# Fitting a nanobody to a charged helical surface

A surface that mixes charged and oily side chains poses a chemical dilemma. Covering the oily groups is favorable, but it also strips water from their charged neighbors, which then need new partners. The site here, on an antibiotic biosynthesis monooxygenase from the PVC group of bacteria, is such a surface: its helices set valine, leucine and isoleucine among glutamates, aspartate, lysines and arginine. All structures and binding outcomes below are computed predictions, and none comes from an experiment.

Target sequence: MICMNIILTVQEDHKIEVVRDLLCEAMRKSRNEPGCERFDVYQSQSNPNEFTMIEHWSSQEALDAHRQAEAYTTIYKPQVIPLVERVGHPVMLLD

Starting nanobody: EVQLVESGGGLVQAGGSLRLSCVASGITGGLKSVAWYRQPPGNERDWVATILKRYILYADSVKGRFTVSRDNAKNTLYLQMNSLEPEDTATYYCWDMQRGIWGQGTLVTVSS

Predicted starting complex, target first:
């Protein structure tokens, strides 16, 4: 299982709402992709311009396919990425 | 069944203008999250503009030249393209983001 924690910080406050709505659409579509085991997006209540994406993929092949899928190529990369600063962390789920 | 149909494409000289339309049928609840994309010949599909509720976003390459608008009474999305350049030559598609449905496209050719 491949786990990714991604932090997005919206650069301009007037863009927070549109980024939130774009991320909701991308999340909903990504959950239907083969090998997606978890895809959740959280907005920080203490810092509303900050979003966290929690992603679980069954394999590296599933994650690679996600980066070629419609949610990534039509929404996330062209519309969200230019509006945010992004920090991505490959992580290990602790039990 | 939801369908999107683009129209208004054609041949235009550089510096000219065109207005594209995308008419939706079979929808309920209106066109809330809709976008224009374009696919230049032999290239990948590129994002052009989005209407998301009350927000409008443009790709940097078209800002100031293209204007997107929506008429909810007619279930129609528009793209006004001004100051057209040969690099704007592409098949233009509308996309309903929520429903994941693409139109069939309309070809715009900009000659020098």
């Amino acid at each position: 299982m491949i786990c990714m924690n991604i932090i997005l910080t919206v650069q301009e406050d007037h863009k927070i709402e549109v980024v939130r709505d774009l991320l909701c659409e991308a999340m909903r579509k990504s959950r239907n992709e083969p090998g997606c085991e978890r895809f959740d997006v959280y907005q920080s209540q203490s810092n509303p311009n900050e979003f966290t994406m929690i992603e679980h993929w069954s394999s590296q092949e599933a994650l690679d396919a996600h980066r070629q899928a419609e949610a990534y190529t039509t929404i996330y990369k062209p519309q969200v990425i230019p509006l945010v600063e992004r920090v991505g962390h490959p992580v290990m789920l602790l039990d | 069944e939801v369908q999107l149909v683009e129209s208004g494409g054609g041949l235009v000289q550089a510096g000219g203008s065109l207005r594209l339309s995308c008419v939706a049928s079979g929808i309920t609840g209106g066109l809330k999250s809709v976008a224009w994309y374009r696919q230049p010949p032999g290239n990948e599909r590129d994002w052009v503009a989005t209407i998301l509720k009350r927000y409008i976003l443009y790709a940097d390459s078209v800002k100031g030249r293209f204007t997107v608008s929506r008429d909810n009474a007619k279930n129609t999305l528009y793209l006004q393209m001004n100051s057209l350049e040969p690099e704007d030559t592409a098949t233009y598609y509308c996309w309903d983001m929520q429903r994941g449905i693409w139109g069939q496209g309309t070809l715009v050719t900009v000659s020098s």

Numbering is sequential along each chain and follows no antibody scheme. The nanobody's CDR2 loop covers target Glu17, Val18, Asp21 and Leu22, while its CDR3 loop reaches from target Leu22, Glu25 and Lys29 across to Glu70 and Ile75. Framework residues meet the target around Thr74 and Gln79. Each round makes substitutions in the nanobody and is judged against the best design so far.

## Round 1

Tyr55Gln is predicted to be severely damaging. In CDR2, the tyrosine hydrogen-bonds to target Glu17 and rests against Glu17 and Val18, whereas the variant finds no reliable binding position. Glutamine can also form hydrogen bonds, so the flat ring is probably what it lacks.

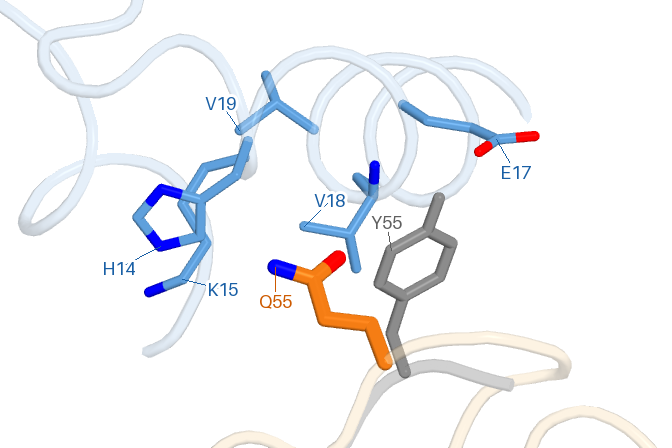
Tyr55Gln overlaid on the earlier pose, with the old side chain gray, the new one orange and target residues, including Glu17 and Val18, blue. The close-ups each come from a single predicted structure, whose polar contacts are dashed; the text follows the consensus of the predictions, so the two can differ.

## Round 2

Leu52Tyr + Lys53Asn also comes out as highly damaging in the prediction. In CDR2, Leu52 lies against target Asp21 and Leu22, and Lys53 forms a salt bridge with Asp21. The variant cannot be placed with confidence. Tyrosine may be too bulky here, though the two effects are not separated.

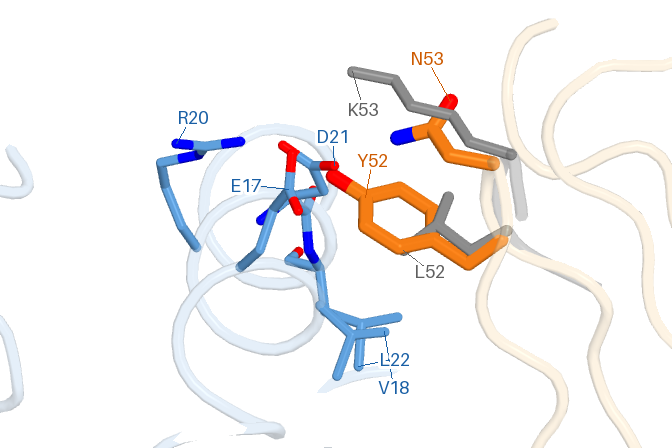
Leu52Tyr + Lys53Asn on the earlier pose, near target Asp21 and Leu22.

## Round 3

Lys53Phe + Tyr55His is predicted to be advantageous and becomes the best design so far. His55 preserves the hydrogen bond to target Glu17 and the packing on Glu17 and Val18 with a smaller ring. Phe53 still touches target Asp21, giving up the salt bridge but removing a positive charge near target Arg20. Either change could supply the gain.

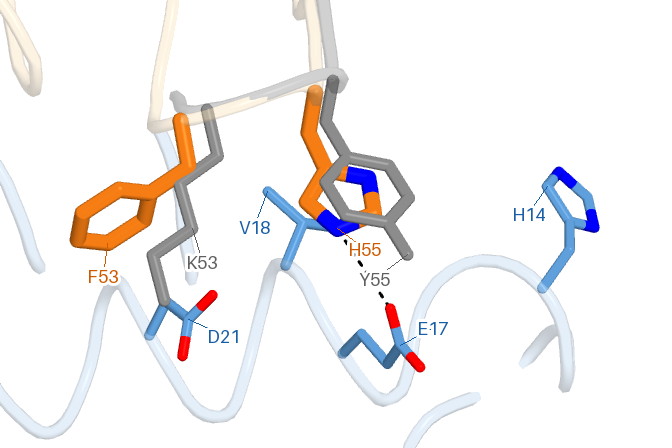
Lys53Phe + Tyr55His beside target Glu17, Val18 and Asp21.

## Round 4

Phe53Met + Gln98Arg is predicted to be tolerated, with no gain, and is not kept. Met53 loses the contact with target Asp21. In CDR3, where glutamine only grazes the target, Arg98 forms a salt bridge with target Glu25 but approaches target Arg28. Attraction and repulsion may roughly cancel.

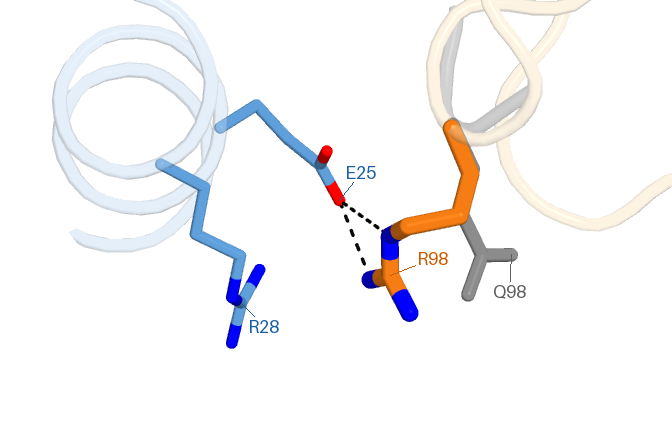
Gln98Arg with target Glu25 and Arg28.

## Round 5

Gly100Ser, in CDR3, is advantageous according to the prediction and is carried forward. Glycine hardly reaches target Lys29, while serine hydrogen-bonds to both Lys29 and Glu70. A hydroxyl can donate and accept hydrogen bonds, which likely suits a spot between opposite charges.

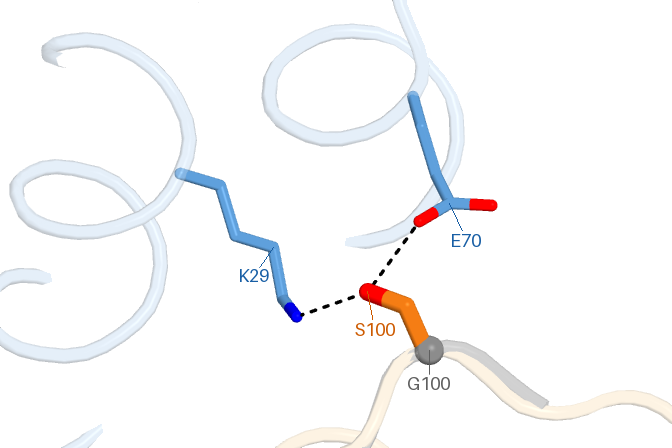
Gly100Ser with target Lys29 and Glu70.

## Round 6

Heavy damage is predicted for Leu52Phe + Leu57Asn, and no dependable complex emerges. Leu52 normally covers target Asp21 and Leu22, and Leu57, also in CDR2, covers target Val18. A ring may crowd the first position, while a polar amide seems a poor partner for valine at the second.

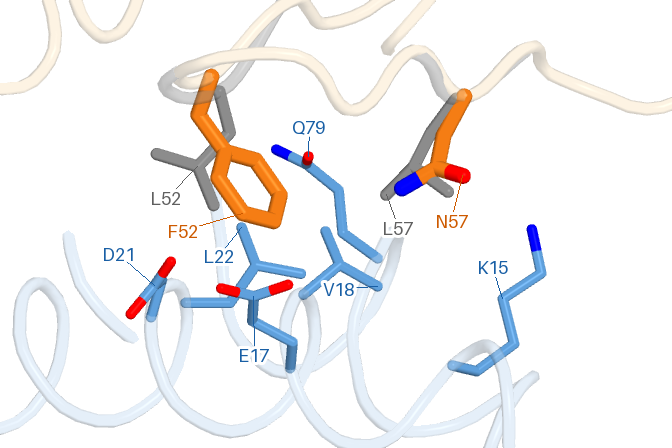
Leu52Phe + Leu57Asn on the earlier pose, near target Val18, Asp21 and Leu22.

## Round 7

Thr50Asn + Leu52Ile is predicted to be strongly damaging, leaving the nanobody's placement uncertain. In CDR2, Thr50 hydrogen-bonds to target Gln79, and asparagine may have the wrong geometry to do so. Isoleucine keeps leucine's size and oily character beside target Leu22, making it the chemically milder change.

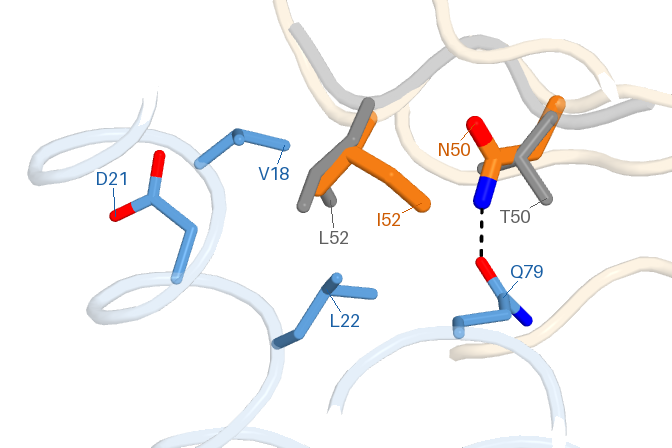
Thr50Asn + Leu52Ile with target Asp21, Leu22 and Gln79.

## Round 8

The prediction for Arg54Asn + Gln98Met is damaging. CDR2 loses its salt bridge from Arg54 to target Glu17, and Met98 makes only glancing contact, as glutamine does. Binder Trp102 also loses its hydrogen bond to target Glu70. New packing of binder Leu57 on target Lys15 and Leu83 apparently does not offset the combined losses.

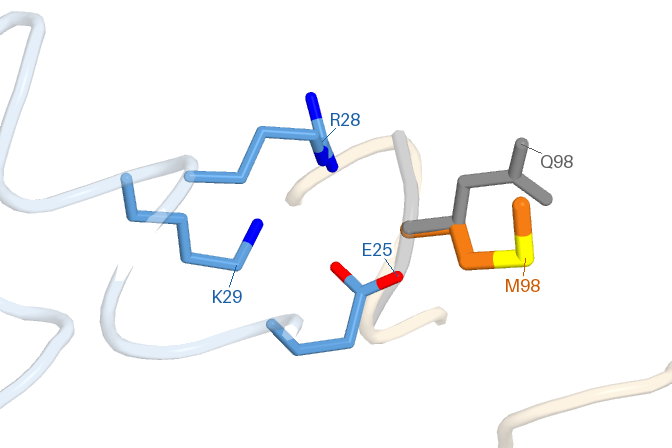
Gln98Met near target Glu25, Arg28 and Lys29.

## Round 9

Leu52Ile + Gln98His is predicted to be advantageous, and both substitutions are kept. Ile52 retains the contacts with target Asp21 and Leu22. His98 turns a marginal contact into a hydrogen bond to target Glu25 and packing against Glu25 and Arg28, a plausible but unisolated source of the gain.

Binder Leu57 also reaches target Leu83, while the salt bridge from binder Arg54 disappears and so seems dispensable. Since Ile52 is accommodated here, Asn50 becomes the likelier problem in round 7.

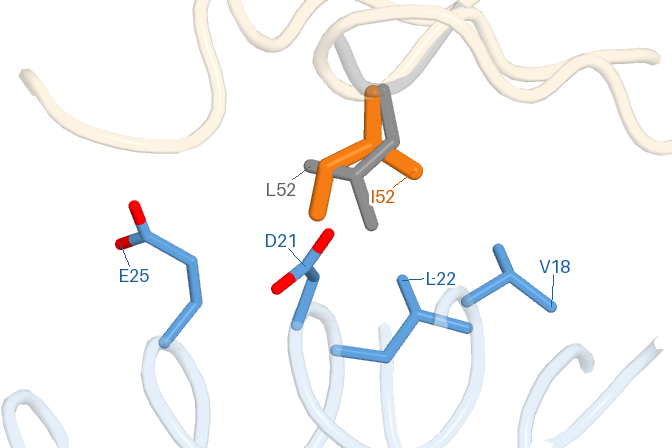
Leu52Ile among target Val18, Asp21, Leu22 and Glu25.

## Round 10

Ser33Ala + Phe53Ser is tolerated in the prediction, leaving the best design so far unchanged. Position 33, in CDR1, just brushes target Glu25 with either side chain. Ser53 replaces packing on target Asp21 with a hydrogen bond, apparently an even trade.

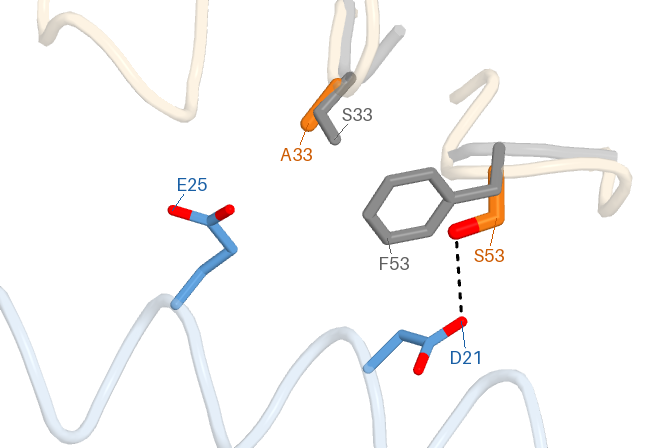
Ser33Ala + Phe53Ser with target Asp21 and Glu25.

## Round 11

Met97Ser is predicted to be damaging. This CDR3 methionine spans target Leu22, Glu25 and Ile75. Serine keeps the backbone hydrogen bond to target Lys29 and adds a bond to Glu25, but the packing goes, and binder His98 loses its own hold on Glu25. Despite some contacts gained in CDR2, a short polar group seems unable to replace the long nonpolar one.

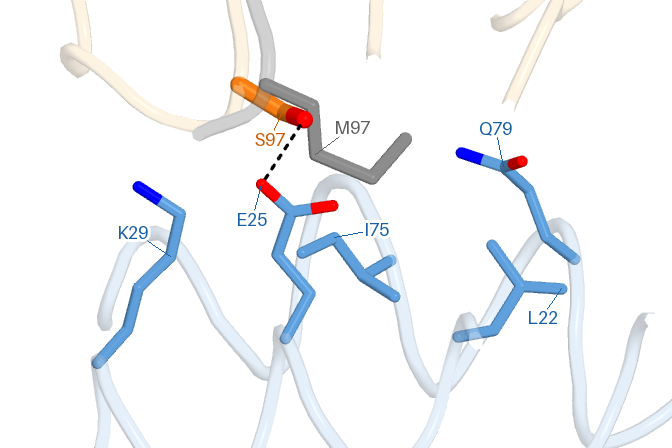
Met97Ser among target Leu22, Glu25, Lys29 and Ile75.

## Round 12

Phe53Lys + Ile56Thr is predicted to be neutral and is not adopted. Lysine restores the salt bridge to target Asp21, perhaps earning little because water already satisfies those charges. Position 56 in CDR2 makes no lasting contact with the target before or after.

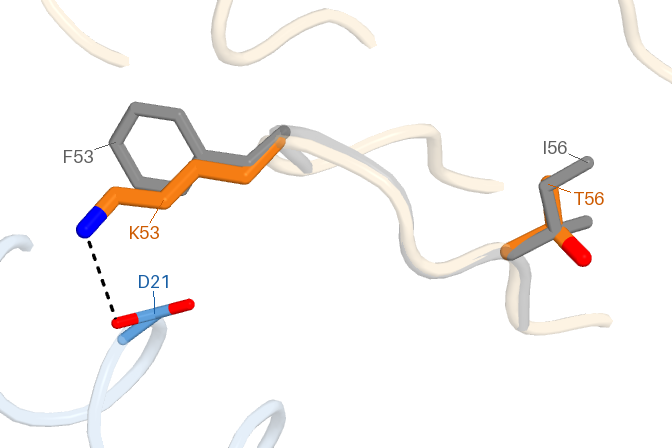
Phe53Lys + Ile56Thr with target Asp21.

## Round 13

With Thr50Ala + Ile52Tyr, the predicted damage is severe, and no trustworthy pose remains. Alanine lacks the hydroxyl that threonine offers target Gln79, and tyrosine may overfill the space by target Asp21 and Leu22. Every aromatic tried at position 52 has fared badly, though always alongside another substitution.

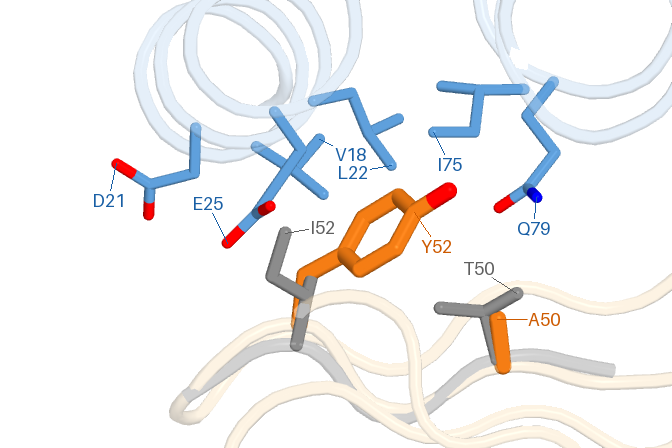
Thr50Ala + Ile52Tyr on the earlier pose, near target Asp21, Leu22 and Gln79.

## Round 14

Phe53Asn + Trp95His is predicted to be tolerated but is not carried forward. In CDR3, tryptophan's broad contact with target Lys29, Glu70, Thr74 and Ile75 gives way to a histidine hydrogen bond to Glu70, and binder Met97 loses some packing. Binder Asn53 and Ser33 now hydrogen-bond to target Asp21 and Glu25, respectively, so polar gains may balance the lost surface.

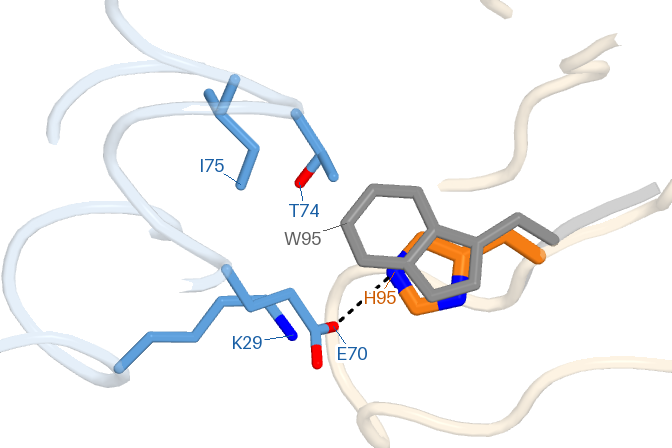
Trp95His with target Lys29, Glu70, Thr74 and Ile75.

## Round 15

Ser33Tyr + Met97Gln is very damaging by prediction. Tyr33 gains packing on target Glu25. Gln97 keeps contact with target Ile75 and Lys29 and bonds to Gln79, but leaves Leu22 and Glu25. Binder Trp95 loses target Lys29, and binder Trp102 its bond to target Glu70, suggesting that the added bulk or polarity unsettles the wider interface.

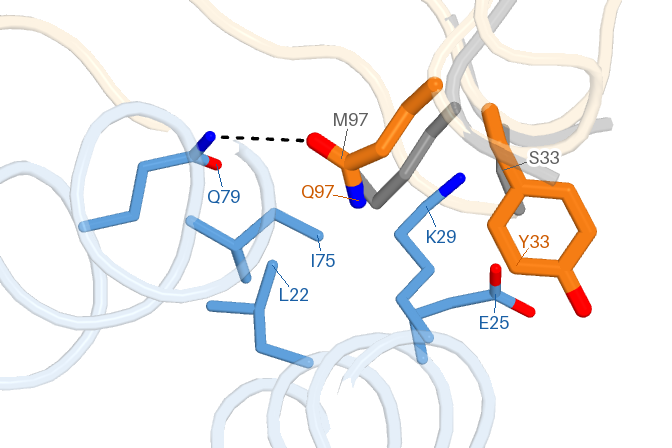
Ser33Tyr + Met97Gln near target Leu22, Glu25, Ile75 and Gln79.

## Round 16

Leu57Thr alone is predicted to be severely damaging. Leucine lies across target Val18 and Leu83, and with threonine the nanobody has no convincing placement. The shorter, more polar side chain probably cannot cover this oily patch, which may also help explain round 6.

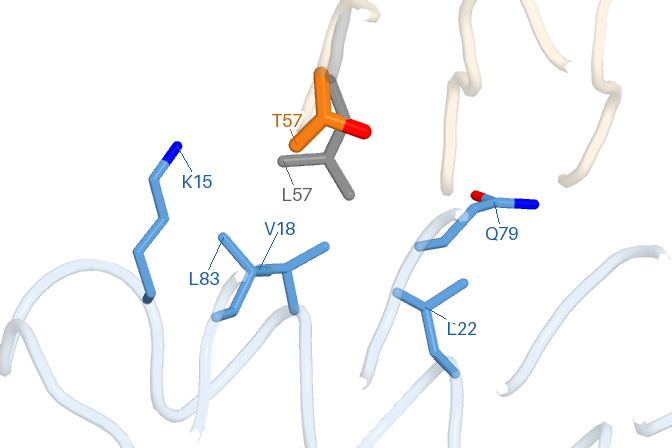
Leu57Thr on the earlier pose, near target Val18 and Leu83.

## Round 17

Ser33Thr + Ser100Asp is expected to be highly damaging. Thr33, like serine, only skims target Glu25. Asp100 replaces serine's hydrogen bonds with a salt bridge to target Lys29, but puts a negative charge beside target Glu70, and that repulsion may dominate. Binder Trp102 also slips off target Thr74.

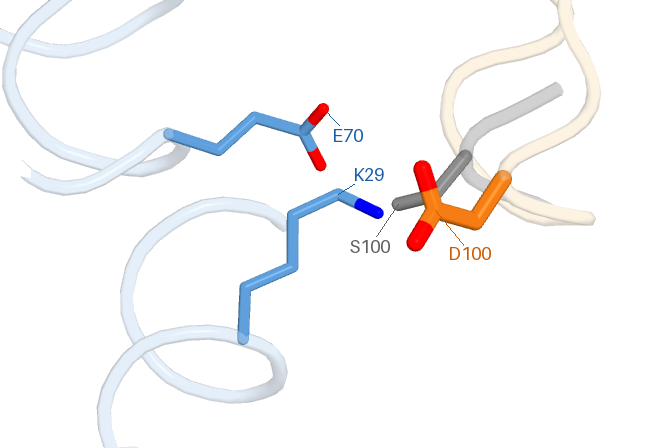
Ser100Asp with target Lys29 and Glu70.

## Round 18

Ser100Val is likewise predicted to do great damage. Valine's side chain cannot hydrogen-bond and scarcely meets target Lys29 and Glu70. Binder Met97, His98 and Trp102 each lose packing, although Ser33 and Arg54 gain polar contacts. This single substitution supports the idea that the hydroxyl helps seat CDR3.

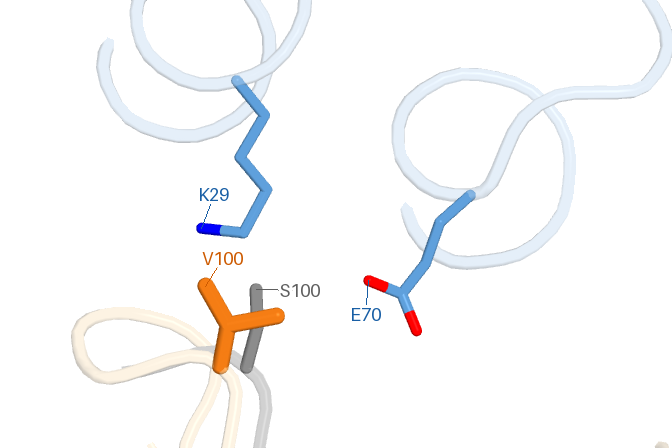
Ser100Val with target Lys29 and Glu70.

## Round 19

Leu57Gly + His98Ile is predicted to be strongly damaging, with no well-defined complex. Glycine removes the side chain covering target Val18 and Leu83, and isoleucine cannot reproduce histidine's hydrogen bond to target Glu25. Both losses may contribute.

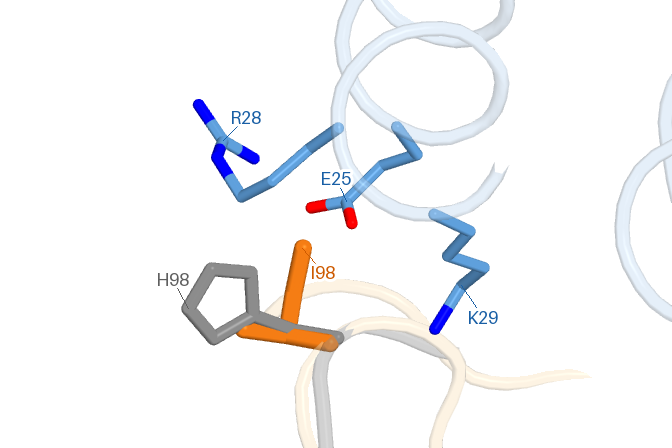
His98Ile on the earlier pose, near target Glu25, Arg28 and Lys29.

## What this target wants

The best design overall comes from round 9 and carries Leu52Ile + Lys53Phe + Tyr55His + Gln98His + Gly100Ser. Together these are predicted to be highly advantageous over the start, with a confidently modelled interface.

Final nanobody: EVQLVESGGGLVQAGGSLRLSCVASGITGGLKSVAWYRQPPGNERDWVATIIFRHILYADSVKGRFTVSRDNAKNTLYLQMNSLEPEDTATYYCWDMHRSIWGQGTLVTVSS

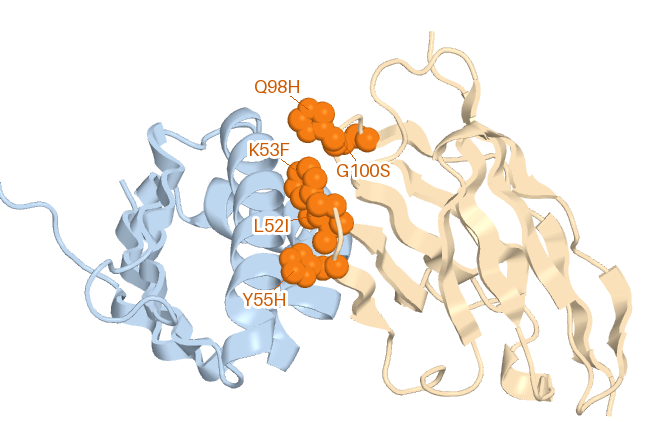
The final complex, with the target pale blue, the binder pale orange and side chains that differ from the start as orange spheres.

The predictions favor nonpolar cover for the target's oily residues: binder Leu57 over Val18 and Leu83, Met97 across Leu22 and Ile75, and isoleucine or leucine at 52 beside Leu22. Shorter or more polar residues at 57 and 97 are disfavored, as, probably, are aromatics at 52.

Against the target's charges, they favor largely uncharged hydrogen-bonding groups: a polar ring at binder position 55 for Glu17, histidine at 98 for Glu25, and serine at 100 between Lys29 and Glu70. Designs that add a salt bridge show no predicted gain, and aspartate and valine at 100 are best avoided.

Binder Thr50 appears worth keeping for target Gln79. Framework Tyr37, Trp47 and Trp102 also contact the target, though no substitution tests them. Position 53 accepts varied side chains, and histidine can stand in for Trp95 in the one pairing tried. Above all, the predictions favor a binder that keeps the oily patches covered and meets the charges around them with well-placed hydrogen bonds.